# Side-chain swaps in a minibinder against an archaeal acetyltransferase

A lone tryptophan marks the binding site on the [SSU ribosomal protein S18P]-alanine acetyltransferase from Euryarchaeota, the target of a 68-residue minibinder. All structures and outcomes described here are computed predictions, and none has been measured experimentally.

Target sequence: MEKVVIRNVRKNDINEIMNIENDSFVEGISESRDAFLNRINTFSDGFLVLEVDSEVLGYISSEIWEYFENIDEKMFNLNHDIKKVHNINGSELYISSIGVLKKHRKKGYGNLLFNELIERITKKYKISSMILTVSAKWNAAIKLYEKNGFKKIGILKEFFEDDECSDGILMRKYI

Starting binder sequence: MPTFRELKQKILSGMSSDDRLLLMFLYSRGGYDEAAFERARKEVESATPEEKAAARKQIAEEDVEEIK

Predicted structure:
């Protein structure tokens, strides 16, 4: 029996997290080691890793934001400083990143991370909405989030620095 | 008396990875409360192997893998 564990991140996970990040996202979309260390140090309750047989295969990170109906685009900047925006008294859960090693995809591990995060955070914090960005190129992911109650609320033009300068689609779900 | 979180962990740890995934998928669609968990658990326990295989295929097609 495979031993699947979802747990809060530890500082010592940083190298495995960066391996997943660089495997999952191309230059211009992947985020820095310092950004992830900041997330670990600031809001480890909202930062989970998935282990299978003691190997870290995936992660999810999040922040709690003050709610604004009309959000400043700069809040979504890759590598932003979580300490400047995270507020445990806020009511909006921003899902800042999810990554799963490519060779372990299509096994539902991302769903486990996503659902476990939502359960843990909504039971501990007063959350009324969730927000995320997704590349406009990832049409299947957009449809999946729409099926899960997220709605498009905006477009971040040429948001990602990949070769195609992909737009980011802002999606929000009220709880 | 165990908390719901402790009971959930015990139940999940005794399940195969495939059944755990299916349970968590159903649980999340039902609302994340104790009643939703019990409905999901019962549905997984009563499902035929064929029903489980079809559901796992759907979950794999709809897996959340990339957010930035």
């Amino acid at each position: 029996m495979e031993k699947v564990v979802i747990r809060n991140v530890r500082k010592n996970d940083i190298n495995e997290i960066m391996n997943i990040e660089n495997d999952s996202f191309v230059e211009g979309i992947s985020e820095s080691r310092d950004a992830f260390l900041n997330r670990i140090n600031t809001f480890s309750d909202g930062f989970l890793v998935l282990e299978v047989d003691s190997e870290v295969l995936g992660y999810i990170s999040s922040e709690i934001w003050e709610y604004f109906e009309n959000i400043d685009e700069k809040m979504f900047n890759l590598n932003h400083d979580i300490k400047k925006v995270h507020n445990i008294n806020g009511s909006e859960l921003y899902i800042s990143s999810i990554g799963v090693l490519k060779k372990h995809r299509k096994k539902g591990y991302g769903n486990l991370l996503f659902n476990e995060l939502i359960e843990r955070i909504t039971k501990k914090y007063k959350i009324s909405s969730m927000i995320l960005t997704v590349s406009a190129k990832w049409n299947a992911a957009i449809k999946l989030y729409e099926k899960n109650g997220f709605k498009k609320i905006g477009i971040l033009k040429e948001f990602f620095e990949d070769d195609e300068c992909s737009d980011g689609i802002l999606m929000r779900k009220y709880i | 008396m165990p908390t719901f979180r402790e009971l959930k962990q015990k139940i999940l740890s005794g399940m195969s990875s495939d059944d755990r995934l299916l349970l968590m998928f159903l649980y999340s669609r039902g609302g994340y409360d104790e009643a939703a968990f019990e409905r999901a658990r019962k549905e997984v326990e009563s499902a035929t192997p064929e029903e489980k295989a079809a559901a796992r295929k759907q979950i794999a097609e709809e897996d959340v893998e990339e957010i930035k």

The binder initially lays helix 2 against the target helix bearing L112 and N115. Its tail, residues 63 to 68, runs past the target's R105–G108 loop toward the strand carrying S97 and I98, touching the tryptophan, W138. Each trial modifies the running best.

## Trial 1: S28V + Y32G + E66A

Against the starting design, S28V + Y32G + E66A ties on predicted affinity. Binder positions 28 and 32 give up their hydrogen bonds to target N115, and A66 loses the salt bridge to target R105. New contacts elsewhere, including a salt bridge from binder R20 to target E2, may compensate. The swaps are not kept.

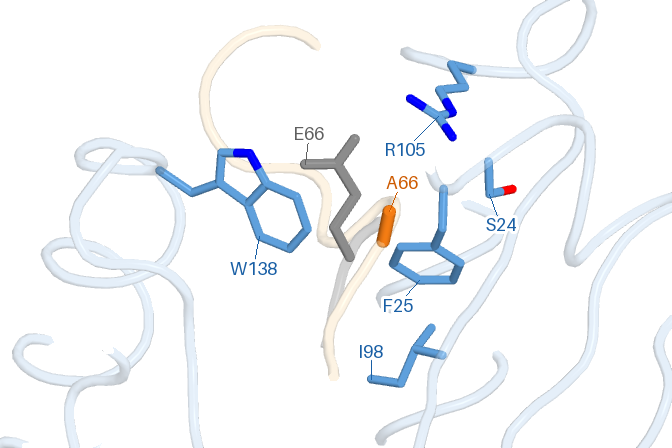
E66A near target F25, R105 and W138, with the old side chain gray, the new one orange and target residues blue. Only one of the repeated predictions is pictured each time, with dashes for its possible hydrogen bonds; some don't hold up in repeat predictions, and the text doesn't count them.

## Trial 2: S17L + S28V

In the model, S17L + S28V renders the binder stickier toward the target. In helix 2, S17 only grazes the target, whereas L17 packs against target E2, V4, V52 and Y109. V28 still touches target N115, without the hydrogen bond. Covering a largely nonpolar patch with leucine plausibly helps, although neither swap is isolated. Both are carried forward.

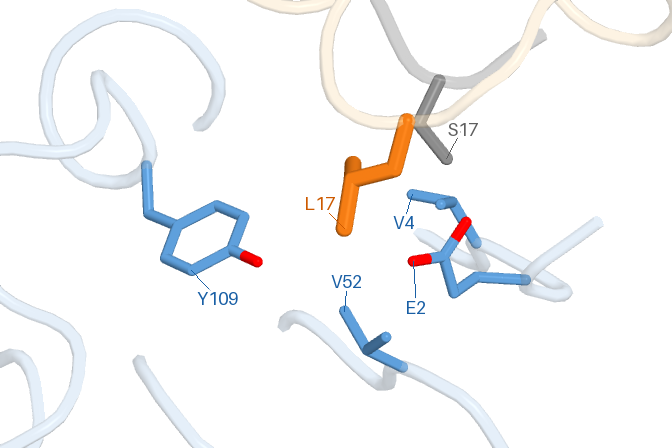
S17L beside target E2, V4, V52 and Y109.

## Trial 3: E62W + I67M

With E62W + I67M, the binder is predicted to hold the target about as firmly. W62, in helix 4, rests on target L144, and M67 meets target I95, I98 and L132. Both replace residues that make only light contact in the running best, so the contacts do not explain the tie. Neither is kept.

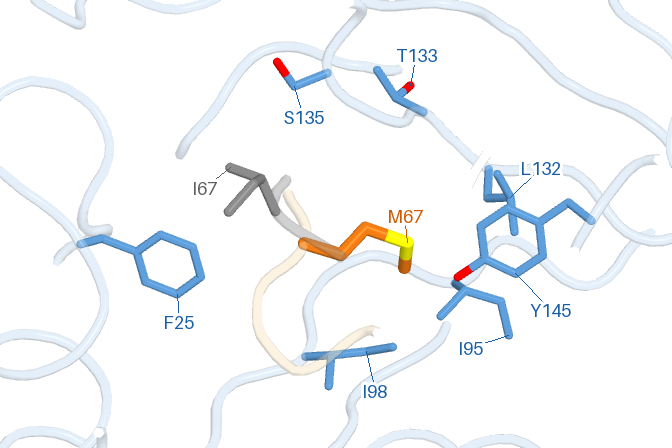
I67M among target I95, I98, L132 and Y145.

## Trial 4: R5Y + L21F

With R5Y + L21F, the modelled association deteriorates sharply, and the variant cannot be placed reliably. In the running best, R5 in helix 1 forms salt bridges with target E116 and E119, while L21 in helix 2 fits against target K107, G108, Y109 and L112. Lost charge pairing or crowding by the phenyl ring could be responsible. Both swaps are dropped.

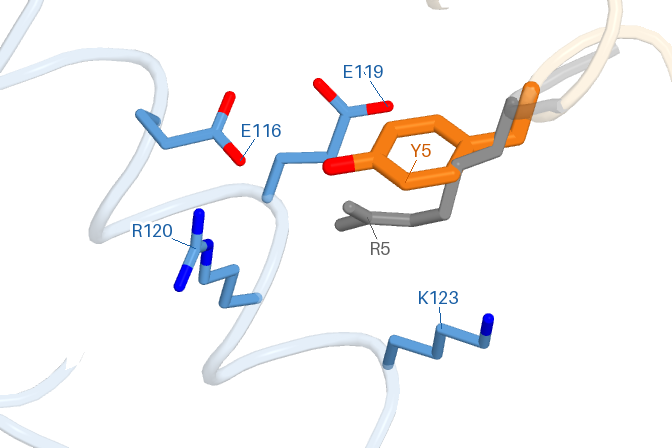
R5Y, laid onto the earlier design's pose, near target E116, E119, R120 and K123.

## Trial 5: L17M

L17M is expected to give a poorer binder than the running best. Methionine retains contact with target V4 and Y109 but loses E2 and V52. This single swap suggests that branched leucine fills the patch better than a flexible, unbranched chain of similar size. L17 stays.

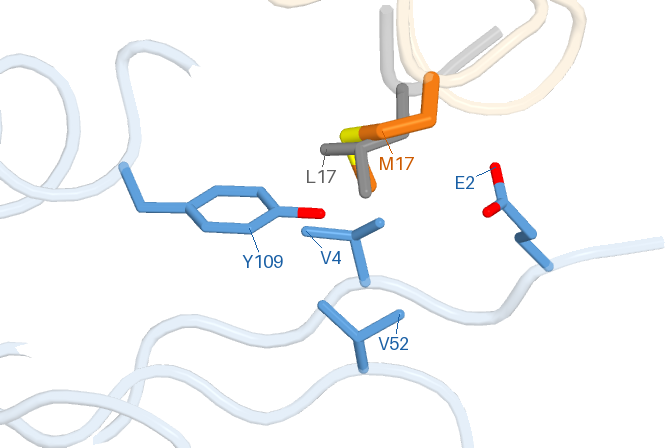
L17M beside target E2, V4, V52 and Y109.

## Trial 6: E62S + V64I

Against the running best, E62S + V64I wins on predicted affinity. I64 brings one more carbon into the pocket of target I98, F114, L144 and Y145, and the backbones of both new residues hydrogen-bond to target N111. Fuller packing and a better-seated main chain may each contribute. Both swaps are carried forward.

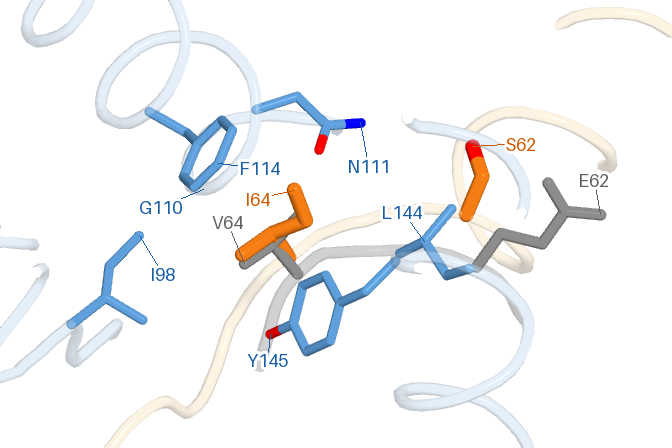
V64I and E62S with target I98, N111, F114, L144 and Y145.

## Trial 7: S13H + L21M + I67K

In the model, S13H + L21M + I67K renders the binder far less sticky, leaving no dependable bound structure. Beforehand, binder S13 scarcely reaches target M1, L21 lies against target Y109 and L112, and I67 sits among target I95, I98, F114, L132 and Y145. Burying a charged lysine in that hydrophobic pocket is a likely cost, though the swaps cannot be separated. None is kept.

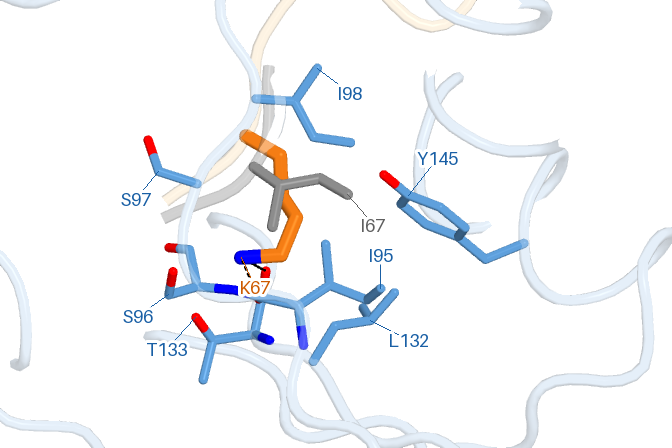
I67K among target I95, I98, L132 and Y145.

## Trial 8: M24L

With M24L, the binder is predicted to hold the target less firmly. Either side chain reaches from helix 2 to target L112, so the local contacts leave the loss unexplained. Binder L21 loses target K107, and binder Y32 loses a hydrogen bond to target E119, perhaps reflecting a shifted helix. M24 stays.

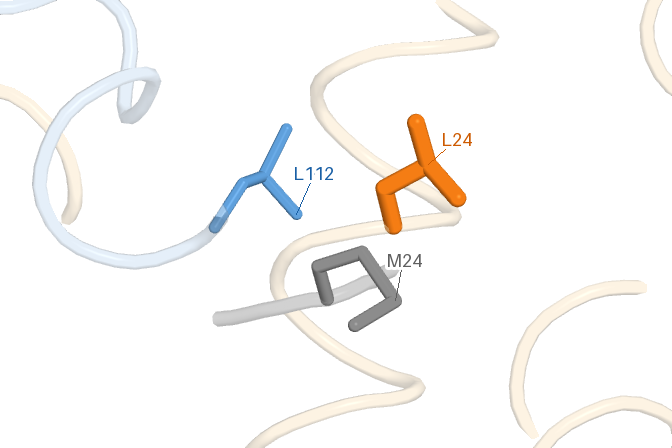
M24L against target L112.

## Trial 9: M24K + E65Y + K68H

With M24K + E65Y + K68H, the computed association deteriorates severely, and the binding geometry becomes uncertain. In the running best, K68 forms salt bridges with target E21 and E31, which a shorter, mostly neutral histidine is unlikely to preserve. M24K also puts a charge where methionine meets target L112, and E65Y replaces a hydrogen-bond partner of the target K106 backbone. Any of these could contribute, and all are dropped.

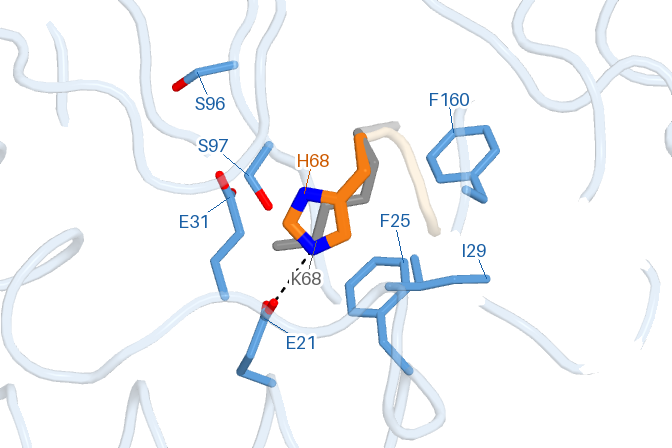
K68H near target E21, F25, E31 and F160.

## Trial 10: S62Q + E65W + E66K

S62Q + E65W + E66K is expected to give a poorer binder than the running best. Q62 adds contact with target L144 and W65 with target V100, but K66 forfeits the salt bridge to target R105. Removing two acids and adding a base beside this positively charged loop may outweigh the extra packing. The running best is unchanged.

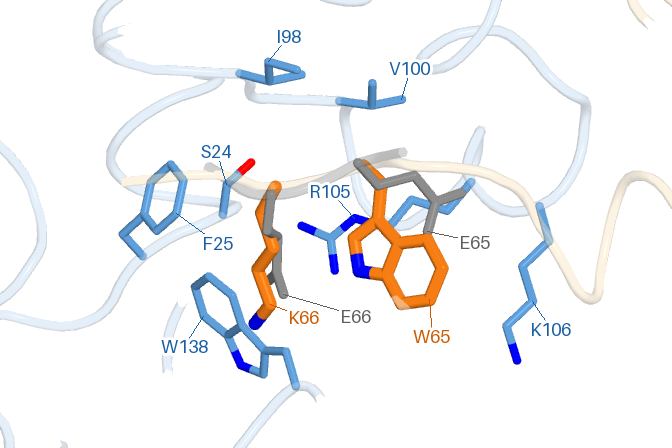
E66K and E65W near target F25, V100, R105 and W138.

## Trial 11: E65R + E66R + I67L

Against the running best, E65R + E66R + I67L loses on predicted affinity. Both new arginines lie near target R105. L67 preserves the backbone hydrogen bonds to target S97 and I98, but trades contacts with target F114, L132 and Y145 for V134. Charge repulsion and a poorer pocket fit are both plausible causes. None is kept.

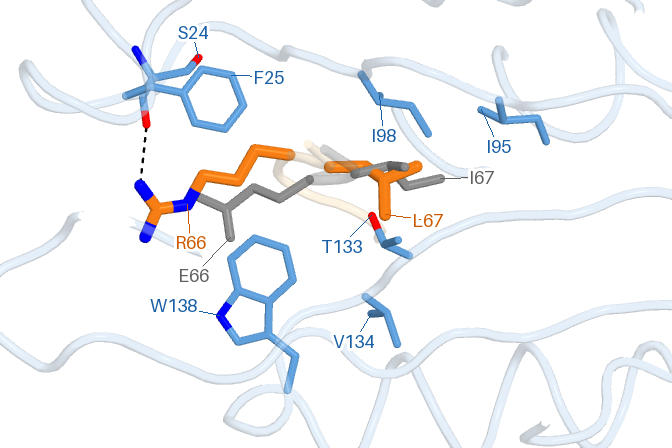
I67L and E66R with target F25, I95, I98, V134 and W138.

## Trial 12: R20A

In the model, R20A renders the binder less sticky toward the target. R20, in helix 2, hydrogen-bonds to the target E2 backbone and leans on target V4, while alanine makes no lasting contact. The position appears to benefit from a side chain that can reach across the interface. The swap is dropped.

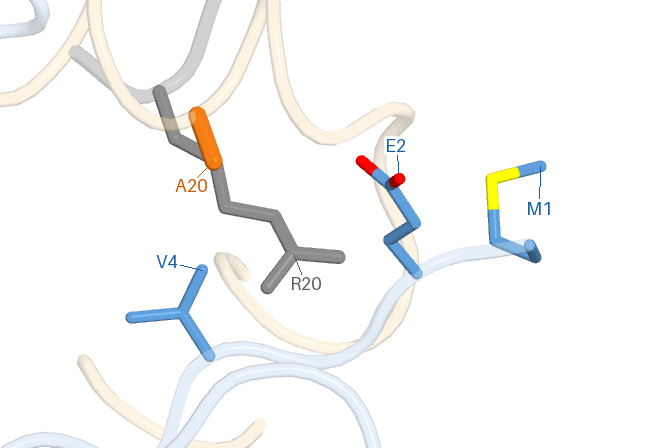
R20A near target M1, E2 and V4.

## Trial 13: E66V + K68R

With E66V + K68R, the binder is predicted to hold the target about as firmly. R68 maintains the salt bridges to target E21 and E31, suggesting that either long, basic side chain can serve. V66 only brushes the target, so the tie also hints that the salt bridge to target R105 is dispensable. Neither swap is kept.

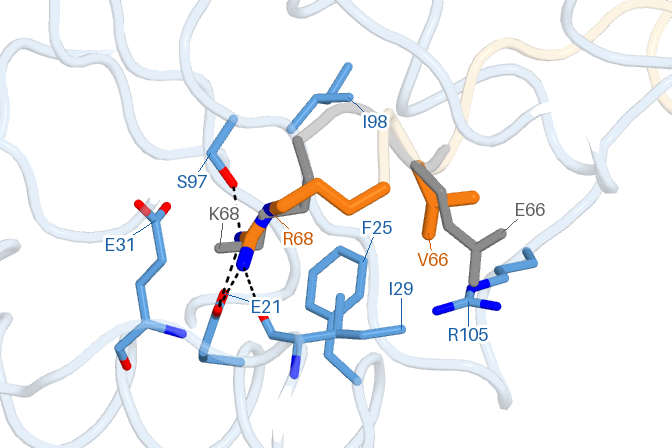
K68R and E66V near target E21, F25, E31 and R105.

## Trial 14: L17F + A60E + I64T

With L17F + A60E + I64T, the modelled association deteriorates greatly, and no trustworthy complex emerges. I64T introduces a hydroxyl where isoleucine meets target I98, F114, L144 and Y145. L17F enlarges a residue touching target E2 and Y109, and A60E, in helix 4, adds bulk and charge beside target K106. A polar group in the hydrophobic pocket is one plausible cause, but it is not isolated. All three are dropped.

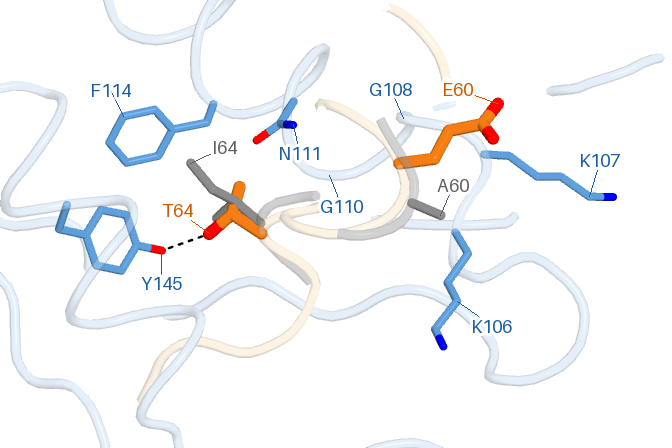
I64T and A60E near target K106, N111, F114 and Y145.

## Trial 15: E65A

E65A is expected to bind on par with the running best. Alanine loses the hydrogen bond to the target K106 backbone, but still touches target R105 and pairs its main chain with that of target V100. The glutamate side chain therefore seems to add little. The swap is not adopted in this trial.

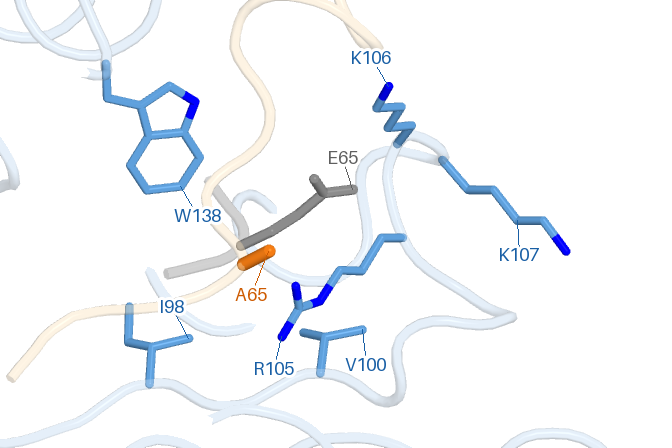
E65A beside target V100, R105 and K106.

## Trial 16: D63G + E65Q

Against the running best, D63G + E65Q loses heavily on predicted affinity, and its placement is unresolved. Binder D63 hydrogen-bonds to the target backbone from K107 through N111, where a loop enters a helix. Such sites present amide groups well suited to a carboxylate, which glycine lacks. Because position 65 tolerates alanine, D63G is the likelier cause, though it is not tested alone. Neither is kept.

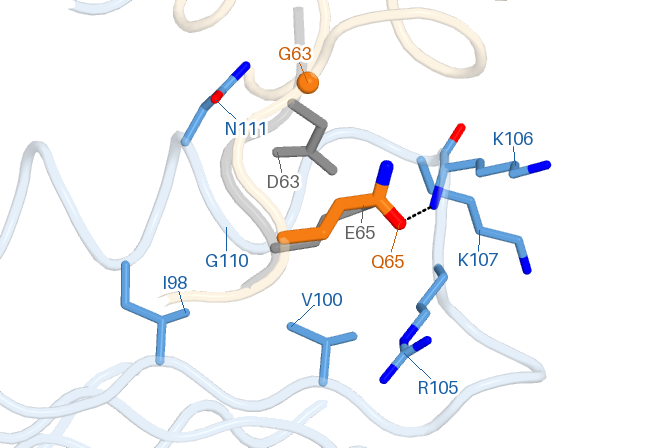
E65Q and D63G near target R105, K106, K107, G110 and N111.

## Trial 17: F25N

In the model, F25N renders the binder stickier toward the target. The binder's F25, in helix 2, has no stable partner on the target. Asparagine nestles against target G108 and hydrogen-bonds to its backbone and to target N111. A smaller, polar side chain apparently suits this spot better than a phenyl ring. The swap is carried forward.

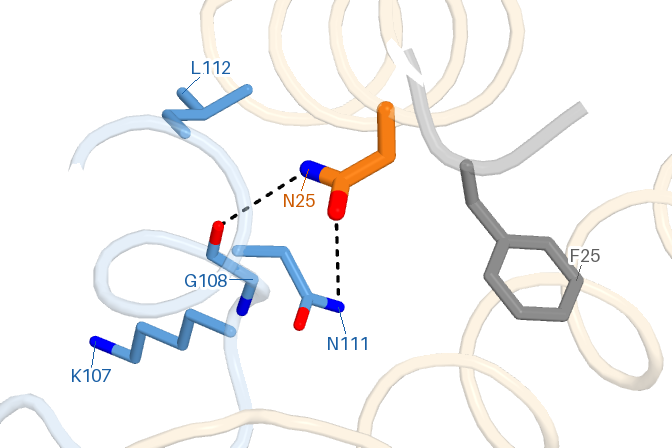
Binder F25N beside target G108, N111 and L112.

## Trial 18: R20Q + E65A + E66A

With R20Q + E65A + E66A, the binder is predicted to hold the target more firmly. Q20 keeps the hydrogen bond to the target E2 backbone that alanine loses in trial 12. A65 pairs with the target V100 backbone, and A66 retains only target F25. Helix 2 gains packing against target V4, V52 and L112, although binder N25 loses both hydrogen bonds. A closer helix fit may explain the gain, which cannot be assigned to one swap. All three are kept.

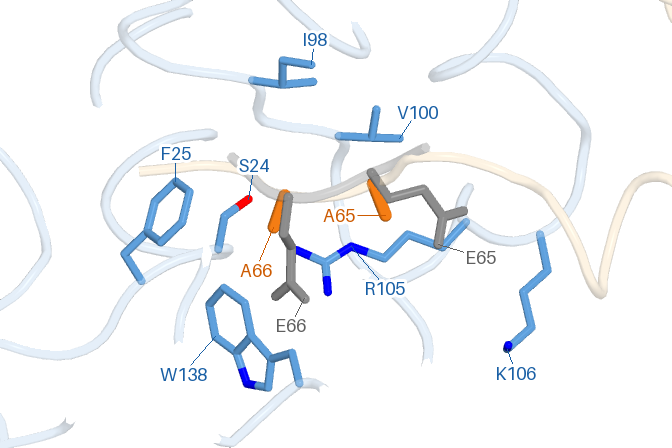
E66A and E65A near target F25, V100, R105 and W138.

## The final design and what the target favors

The overall best comes from trial 18. It carries S17L + R20Q + F25N + S28V + E62S + V64I + E65A + E66A and is predicted to bind far better than the starting design, with a confidently modelled interface.

Final binder sequence: MPTFRELKQKILSGMSLDDQLLLMNLYVRGGYDEAAFERARKEVESATPEEKAAARKQIAESDIAAIK

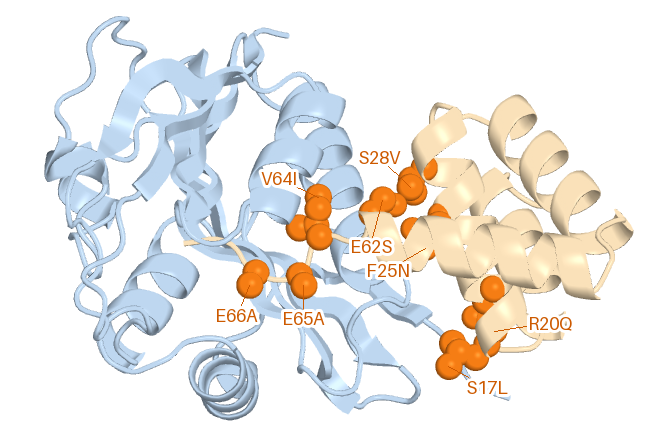
The final complex, with the target pale blue, the binder pale orange and side chains that differ from the start as orange spheres.

The predictions favor a binder tail with four anchors, inferred from contacts and combined swaps. Aspartate at 63 engages the backbone around target G108, isoleucines at 64 and 67 fill the hydrophobic pockets around target I98 and Y145, and lysine or arginine at 68 pairs with target E21 and E31. Between these anchors, alanine suffices at 65 and 66.

Along binder helix 2, the predictions favor leucine over methionine at 17 but methionine over leucine at 24, so shape seems to matter as well as hydrophobicity. They also favor a long hydrogen-bonding side chain at 20, the original leucine at 21, and asparagine over phenylalanine at 25.

The changes to avoid are those that accompany predicted losses: removing the carboxylate at 63, placing polar or charged groups at 64 or 67, putting histidine at 68, adding positive charge beside target R105, and introducing aromatic bulk at 17 or 21.